Designing a nanobody against a Clostridiaceae transcriptional repressor

The surface our nanobody covers belongs to a transcriptional repressor from a Clostridiaceae bacterium. It spans an acidic loop, a strand, and a helix near the C-terminus that offers both charged and hydrophobic side chains.

Target: MNIRRQASFAKLLQRHGLKVTGIRLAILDYLSETEDHPSSETIYRTLMEQGIHCVPASIYNNVNVLKEKGVLKDLHLGDTEIRYDAMLEPHSHFYCKKCRRVWNTSIQPPVLEEKILPGFQVDDSELIYHGICSDCLFIEGN

Starting nanobody: DVQLQASGGGSVQAGGSLRLSCVASQNLSSFSSLGWYRQVPGSQRERVALILGDKSKEAGSVEGRFTISRDNAKNSIYLQMNNLKPEDSAVYYCRASGYYEYWGQGTQVTVSS

Folding the sequences together gives this model.
Amino acid sequence: MNIRRQASFAKLLQRHGLKVTGIRLAILDYLSETEDHPSSETIYRTLMEQGIHCVPASIYNNVNVLKEKGVLKDLHLGDTEIRYDAMLEPHSHFYCKKCRRVWNTSIQPPVLEEKILPGFQVDDSELIYHGICSDCLFIEGN
Amino acid sequence: DVQLQASGGGSVQAGGSLRLSCVASQNLSSFSSLGWYRQVPGSQRERVALILGDKSKEAGSVEGRFTISRDNAKNSIYLQMNNLKPEDSAVYYCRASGYYEYWGQGTQVTVSS
Repeated sequence: MNIRRQASFAKLLQRHGLKVTGIRLAILDYLSETEDHPSSETIYRTLMEQGIHCVPASIYNNVNVLKEKGVLKDLHLGDTEIRYDAMLEPHSHFYCKKCRRVWNTSIQPPVLEEKILPGFQVDDSELIYHGICSDCLFIEGN
Repeated sequence: DVQLQASGGGSVQAGGSLRLSCVASQNLSSFSSLGWYRQVPGSQRERVALILGDKSKEAGSVEGRFTISRDNAKNSIYLQMNNLKPEDSAVYYCRASGYYEYWGQGTQVTVSS
């Protein structure tokens, strides 16, 4: 792990009121380098392959704490597997039902006007397109 | 930030072969999708070959002549192009896709009859 990246993640954790631990730094380092929206199981397996020994519950708990503190977002795709996203800027996603890959899109969720849900506290919003990606259409079609 | 460097293009006679290479600045296992595309001036970039997970496929127009492959140890993607035809002349771009999409700078392939 790059020393400057470690220092940057340590500051990020501190800004969110989180203790700086080796597992949290490892999770953030992986999420910063991965080109996927991984599940907790994928994070666990990847860290174990890198020689970071832990039990699955440790990954699950730390990912949940990072999510609760706003360092990560979870993606609700309507199935049993929760995926995690380290990009916090407003954006949307495309979910491919064939390969189960998730893409970022530049389209932002629309701003909810107060008059539509008066007196409600809105904590978050998501915009997810569901379909079949161009790679899957290519692989499956002739 | 991910960088892809494409190479191996050049001029060749029809019926000849070329092998394109694309070197990534980071681990290829980070990407769900790896591919080669080509573009002639005035046309849209077209998919030539794709690796998606453990599956691969080449476009029908090049089936049996081109083969995509990868070497994770070298962080490289290859396109073996055999029995080249003048209509294969184009700029060839490699692509790696995951959290973001990354493109190589392109390498020119020119096939003369």

Nothing here is measured: structures and binding outcomes alike are computed. Numbering runs sequentially along each chain and follows no antibody scheme. Substitutions are always in the binder, and each mutant is made from and compared with the baseline, the best design so far.

At the outset, the binder's F31 and Y99 lie against the target loop around E35. Its S33, R47 and R95 make polar contacts with target D135, while CDR2 covers target F138 and I139.

1. Is binding enhanced by S to D at position 32 (CDR1), S to Y at 56 (CDR2) and Y to F at 100 (CDR3)? Result: No, it is predicted to be diminished. Originally S32 grazes target R101, S56 grazes target I139, and Y100 has no steady partner. The mutant cannot be placed reliably on the target, so the cause stays open.

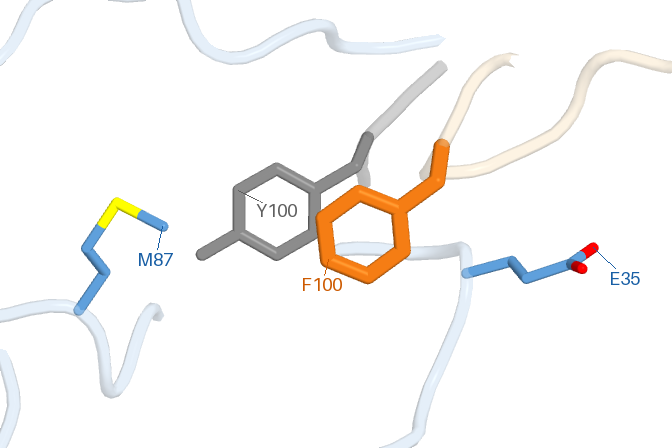
Y to F at position 100 near target E35 and M87, with the old side chain gray, the new one orange and target residues blue. In every panel, a dashed line is a polar contact in that particular model; the text follows the consensus of the predictions, so the two can differ.

2. How does S to L at position 33, in CDR1, compare with the baseline? Result: It falls short in predicted affinity. S33 hydrogen-bonds to target D135, whereas the leucine mutant has no convincing pose. A bulky hydrophobic group probably fits poorly beside that carboxylate.

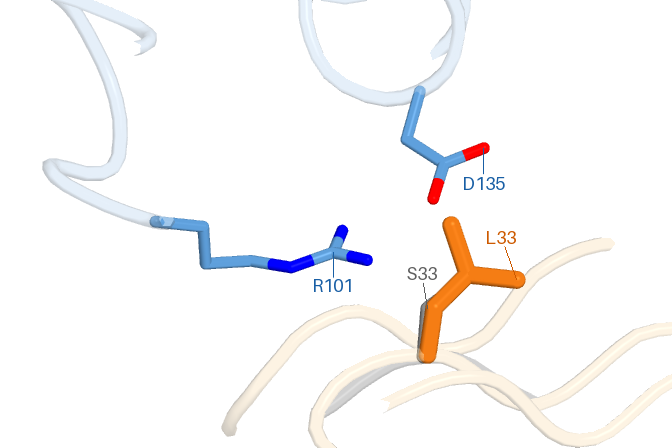
S to L at position 33, laid onto the earlier pose, with target R101 and D135.

3. Are S to K at position 32 and Y to N at 100 likely to strengthen binding? Result: Yes, the prediction favors them, and both enter the baseline. Where serine only brushes target R101, the longer K32 packs against it and hydrogen-bonds to the backbone of target C99. N100 lightly touches target E35. Lysine's reach is a plausible explanation, though the two substitutions are not separated.

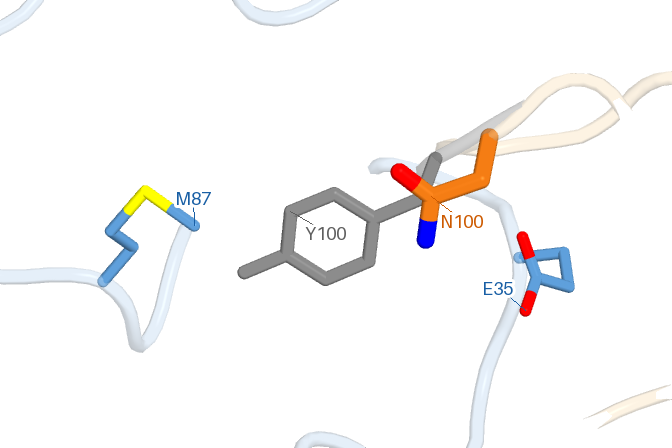
Y to N at position 100, with target E35 and M87.

4. Does S to G at position 33 enhance binding? Result: No, predicted binding is essentially unaltered, and we keep serine. Glycine gives up the hydrogen bond to target D135 and only skims D135 and R101. Taken with the leucine mutant, this suggests that smallness matters more here than the hydroxyl.

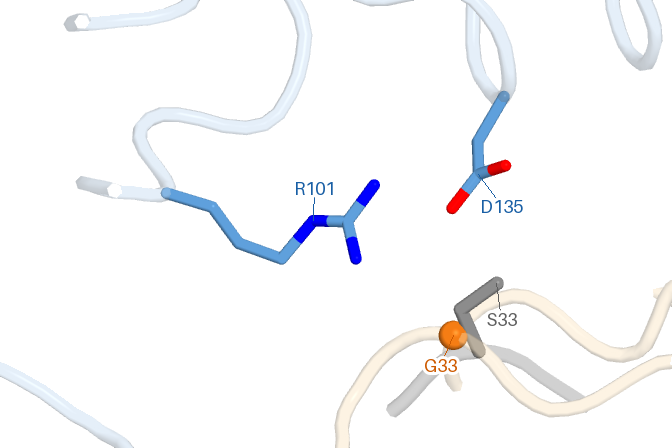
S to G at position 33, with target R101 and D135.

5. How does the mutant with L to I at position 52 (CDR2) and R to N at 95 (CDR3) compare? Result: Its predicted affinity is below the baseline's. L52 rests on target D135, C136 and I139, and R95 forms a salt bridge with D135. The mutant changes the branching of one and removes the charge of the other, but yields no dependable pose to show which matters.

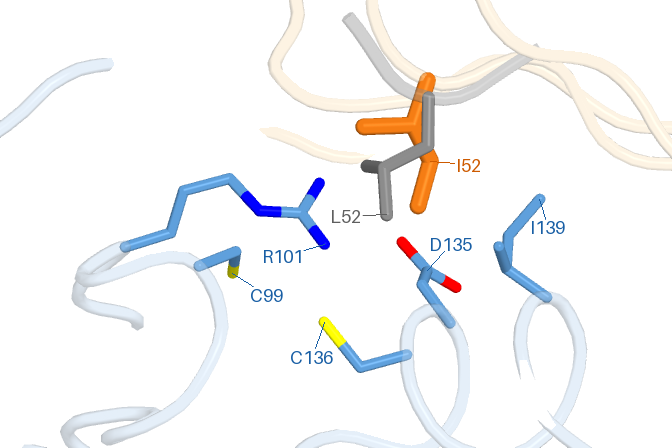
L to I at position 52, with target C99, R101, D135, C136 and I139.

6. Are K to T at position 32, A to Y at 59 (CDR2) and Y to Q at 99 (CDR3) likely to strengthen binding? Result: No, they are predicted to weaken it. In the baseline K32 reaches target C99 and R101, A59 sits on target F138, and Y99 spreads over target T34 to H37 and N104. With all these sites altered, the pose becomes uncertain and we cannot assign blame.

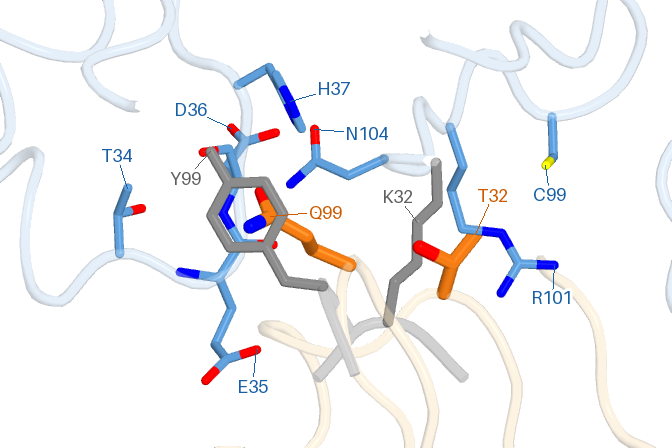
Y to Q at position 99 and K to T at 32, with target T34 to H37, C99, R101 and N104.

7. Is binding enhanced by G to T at position 98 and Y to F at 99, both in CDR3? Result: No, it is computed to be about the same, and the baseline stands. Without the hydroxyl, F99 loses tyrosine's hydrogen bonds and packs only on target E35 and D36. T98 adds a backbone hydrogen bond to target R101, where glycine merely brushes target E35 and W103. Gain and loss may cancel.

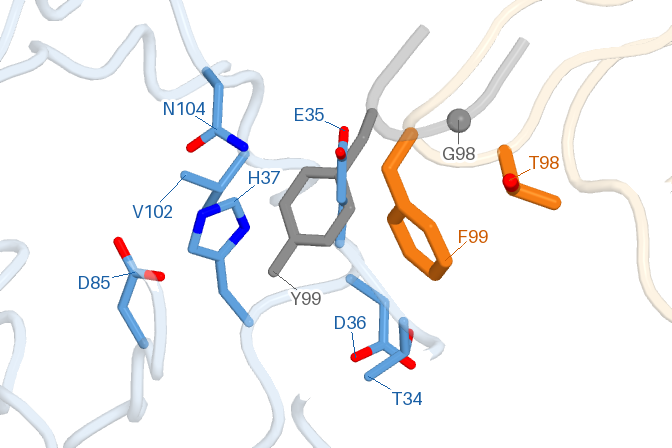
Y to F at position 99 and G to T at 98, with target T34 to H37, D85, V102 and N104.

8. How do L to I at position 52 and R to N at 95 fare together with E to L at 101, in CDR3? Result: This mutant outperforms the baseline in prediction, and all three substitutions carry forward. I52 packs only on target D135, N95 loses the salt bridge, and binder K55 leaves target I139. Meanwhile K32 gains hydrogen bonds with target E35, R101 and V102.

Only position 101 distinguishes this from mutant 5, so that substitution makes the difference in this setting. Yet leucine, like glutamate, scarcely touches target W103, so its contacts do not explain why. Perhaps shedding a negative charge offsets the loss of R95 against a largely acidic surface.

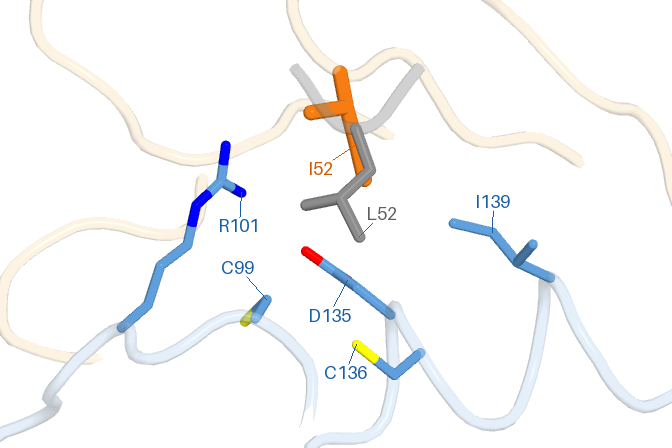
L to I at position 52, shown with target C99, R101, D135, C136 and I139.

9. Is K to Y at position 55, in CDR2, likely to strengthen binding? Result: Yes, it is predicted to, and Y55 joins the baseline. The lysine has no steady partner by now, while tyrosine packs on target I139. Its ring presumably covers that hydrophobic side chain better. Elsewhere, binder Y99 gains contact with target M87 and I52 eases off target D135.

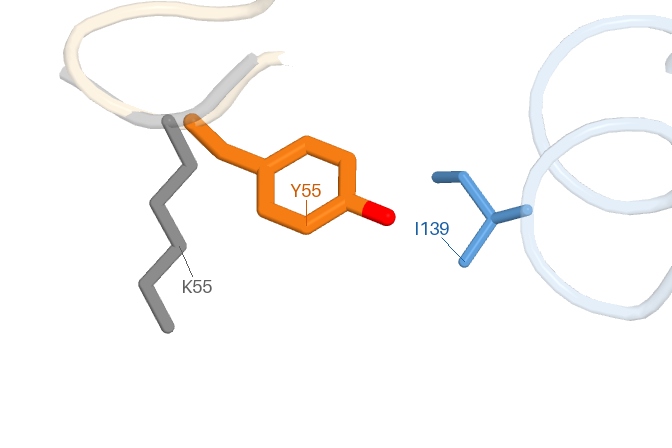
K to Y at position 55, with target I139.

10. Is binding enhanced by L to I at position 50 and I to F at 52, both in CDR2? Result: No, modelled binding is diminished. I50 retains leucine's contacts with target D135, F138 and I139, and F52 presses on target R101, D135 and I139, which isoleucine only skims. The contacts do not account for the loss: touching more need not mean fitting better.

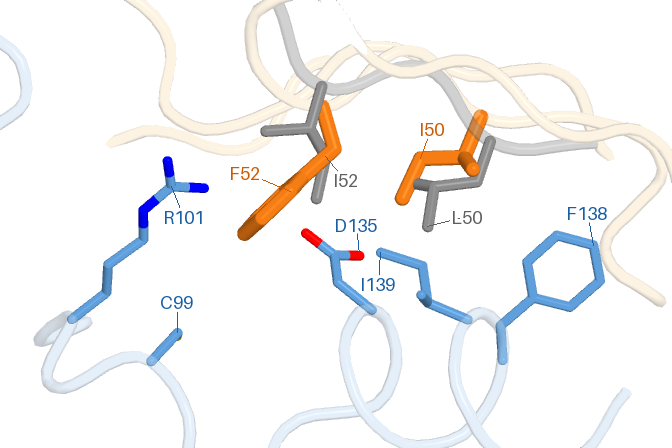
L to I at position 50 and I to F at 52, with target C99, R101, D135, F138 and I139.

11. How does K to S at position 32 compare with the baseline? Result: It is predicted to bind less well. K32 hydrogen-bonds to the backbones of target E35 and V102 and lies along target R101 and W103. Serine keeps only R101, through packing and a hydrogen bond. This lone substitution suggests that a long, positive side chain helps by spanning loop and strand.

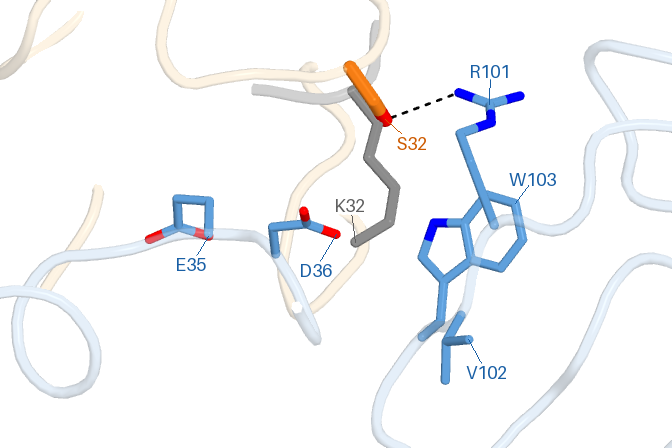
K to S at position 32, with target E35, D36, R101, V102 and W103.

12. Are F to R at position 31 (CDR1), K to V at 32 and Y to L at 99 likely to strengthen binding? Result: No, they are predicted to weaken it greatly. R31 loses phenylalanine's packing on target E35. V32 rests on E35 but lacks lysine's hydrogen bonds. L99 keeps its backbone bonds while losing target R4, M87 and the bond to D36. The losses probably add up, despite a new backbone bond from binder G98 to target W103.

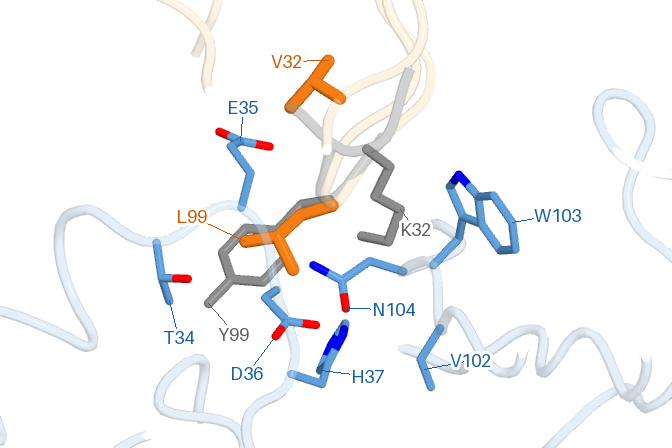
Y to L at position 99 and K to V at 32, with target T34 to H37 and V102 to N104.

13. Does F to I at position 31 enhance binding? Result: No, predicted binding drops. Both side chains pack on target E35, but neighboring K32 loses its hydrogen bonds to target E35, R101 and V102. New bonds from binder Q26, S33 and S97 apparently fail to compensate. The ring may help hold CDR1 in a shape that positions the lysine.

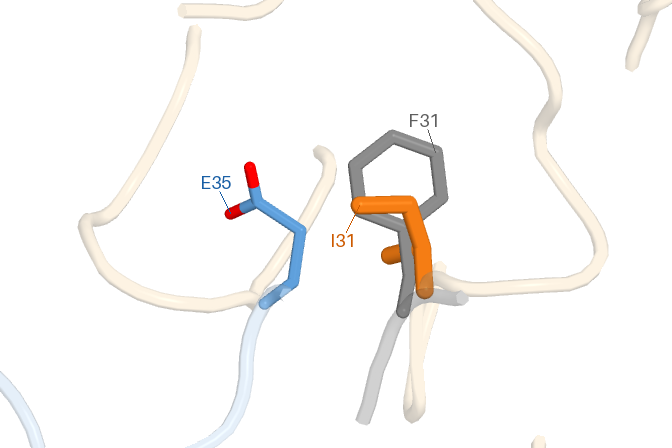
F to I at position 31, with target E35.

14. How does the mutant with K to F at position 57 (CDR2), A to F at 59 and G to Y at 98 compare? Result: It falls far short in predicted affinity, and no trustworthy pose emerges. K57 hydrogen-bonds to the backbone of target F138, I139 and G141, around the helix end, which a phenylalanine side chain cannot do. Rings replacing the tiny A59, on target F138, and G98 could also crowd the interface.

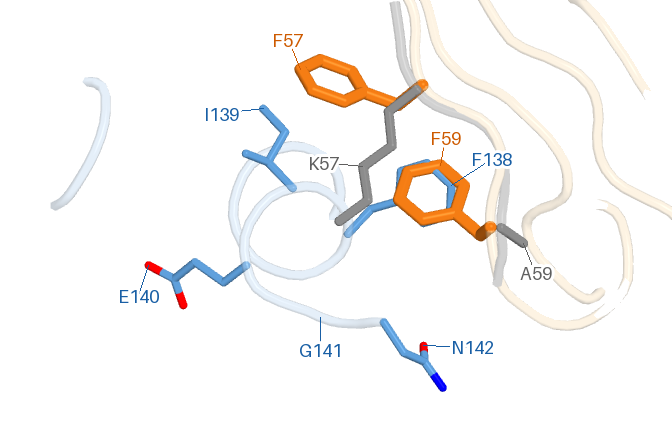
K to F at position 57 and A to F at 59, laid onto the earlier pose, with target F138 to N142.

15. Are S to N at position 30 (CDR1), L to F at 50 and Y to H at 99 likely to strengthen binding? Result: No, a large loss is predicted. N30, like serine, hardly reaches target E35. F50 keeps target F138 and I139 but loses D135. H99 hydrogen-bonds well to the target loop, yet no longer packs on target R4, M87 or N104. Reduced packing at either site may be responsible.

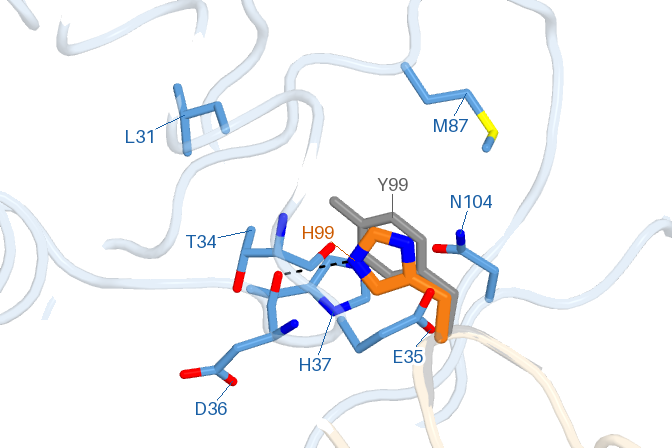
Y to H at position 99, with target L31, T34 to H37, M87 and N104.

16. Is binding enhanced by S to T at position 30, Y to K at 55 and G to L at 98? Result: No, it is predicted to be sharply diminished, with no reliable pose. The mutant removes the ring covering target I139, reversing an earlier gain. S30 and G98 make only glancing contacts, and the effect of enlarging them cannot be separated out.

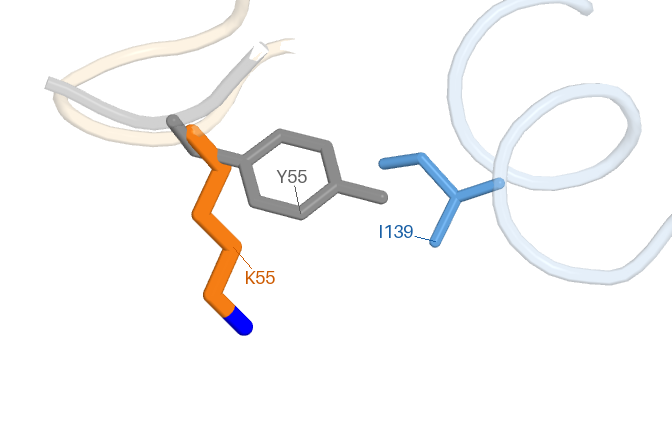
Y to K at position 55, laid onto the earlier pose, with target I139.

17. How do G to S at position 98 and Y to T at 99 compare with the baseline? Result: They fall short in the prediction. S98 gains hydrogen bonds with target E35, R101 and W103, but the shorter T99 loses target R4 and M87. Binder F31 also leaves E35, and K32 loses its bonds to E35 and R101. The new polar contacts seem to come at the expense of existing ones.

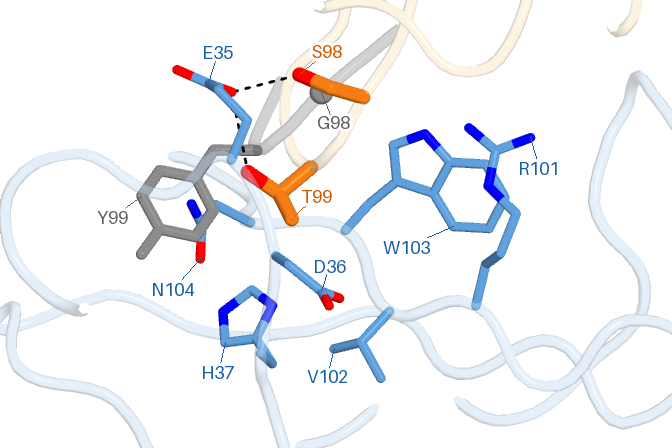
Y to T at position 99 and G to S at 98, with target E35 to H37 and R101 to N104.

18. Are Y to N at position 55, G to E at 98 and Y to R at 99 likely to strengthen binding? Result: No, predicted binding is much weaker. N55 loses target I139. E98 gains backbone bonds but brings a negative charge near target D36. R99 packs only on target E35 and H37, forming no salt bridge, and binder K32 loses its hydrogen bonds. Repulsion and lost aromatic packing may both contribute.

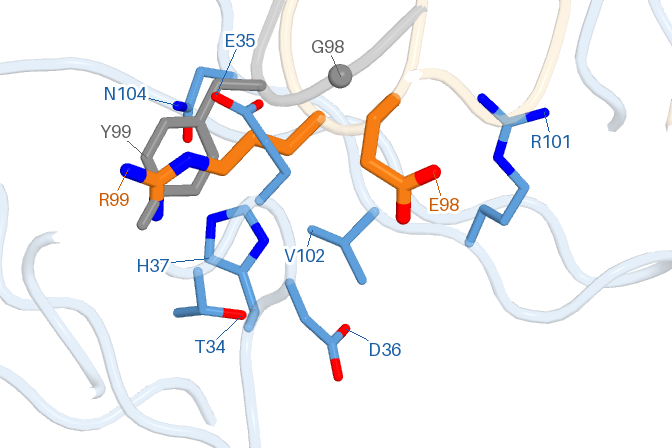
Y to R at position 99 and G to E at 98, with target T34 to H37, R101, V102 and N104.

The best design is therefore mutant 9, carrying K32, I52, Y55, N95, N100 and L101. It has a confidently modelled interface and is predicted to bind far better than the start.

Final nanobody: DVQLQASGGGSVQAGGSLRLSCVASQNLSSFKSLGWYRQVPGSQRERVALIIGDYSKEAGSVEGRFTISRDNAKNSIYLQMNNLKPEDSAVYYCNASGYNLYWGQGTQVTVSS

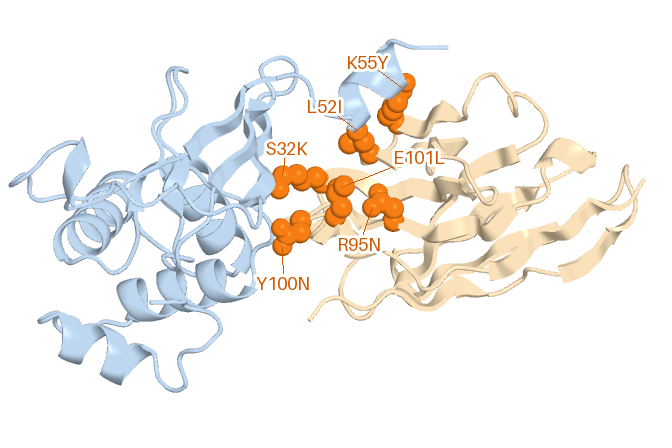
The final complex, target pale blue and binder pale orange, with side chains that differ from the start as orange spheres.

What, then, does this target want? At its loop and strand, the predictions favor a long, positive lysine at binder position 32, supported by an aromatic ring at 31. They also favor an aromatic at 99, where tyrosine packs broadly and phenylalanine is tolerated alongside T98. Every mutant with another replacement at 99 fares worse, though each carries additional substitutions.

At the helix, they favor tyrosine at binder position 55 over target I139 and a small residue at 33 beside target D135. The best model also keeps R47 paired with D135, L50 and A59 against target F138, and K57 bonded to the helix end. Once R95 is replaced, leucine is preferred to glutamate at binder position 101.

The predictions discourage bulk at 33 and, less certainly, large or acidic side chains at 98 and aromatics at 50, 52, 57 and 59. They also warn against gaining new hydrogen bonds at the cost of those made by K32.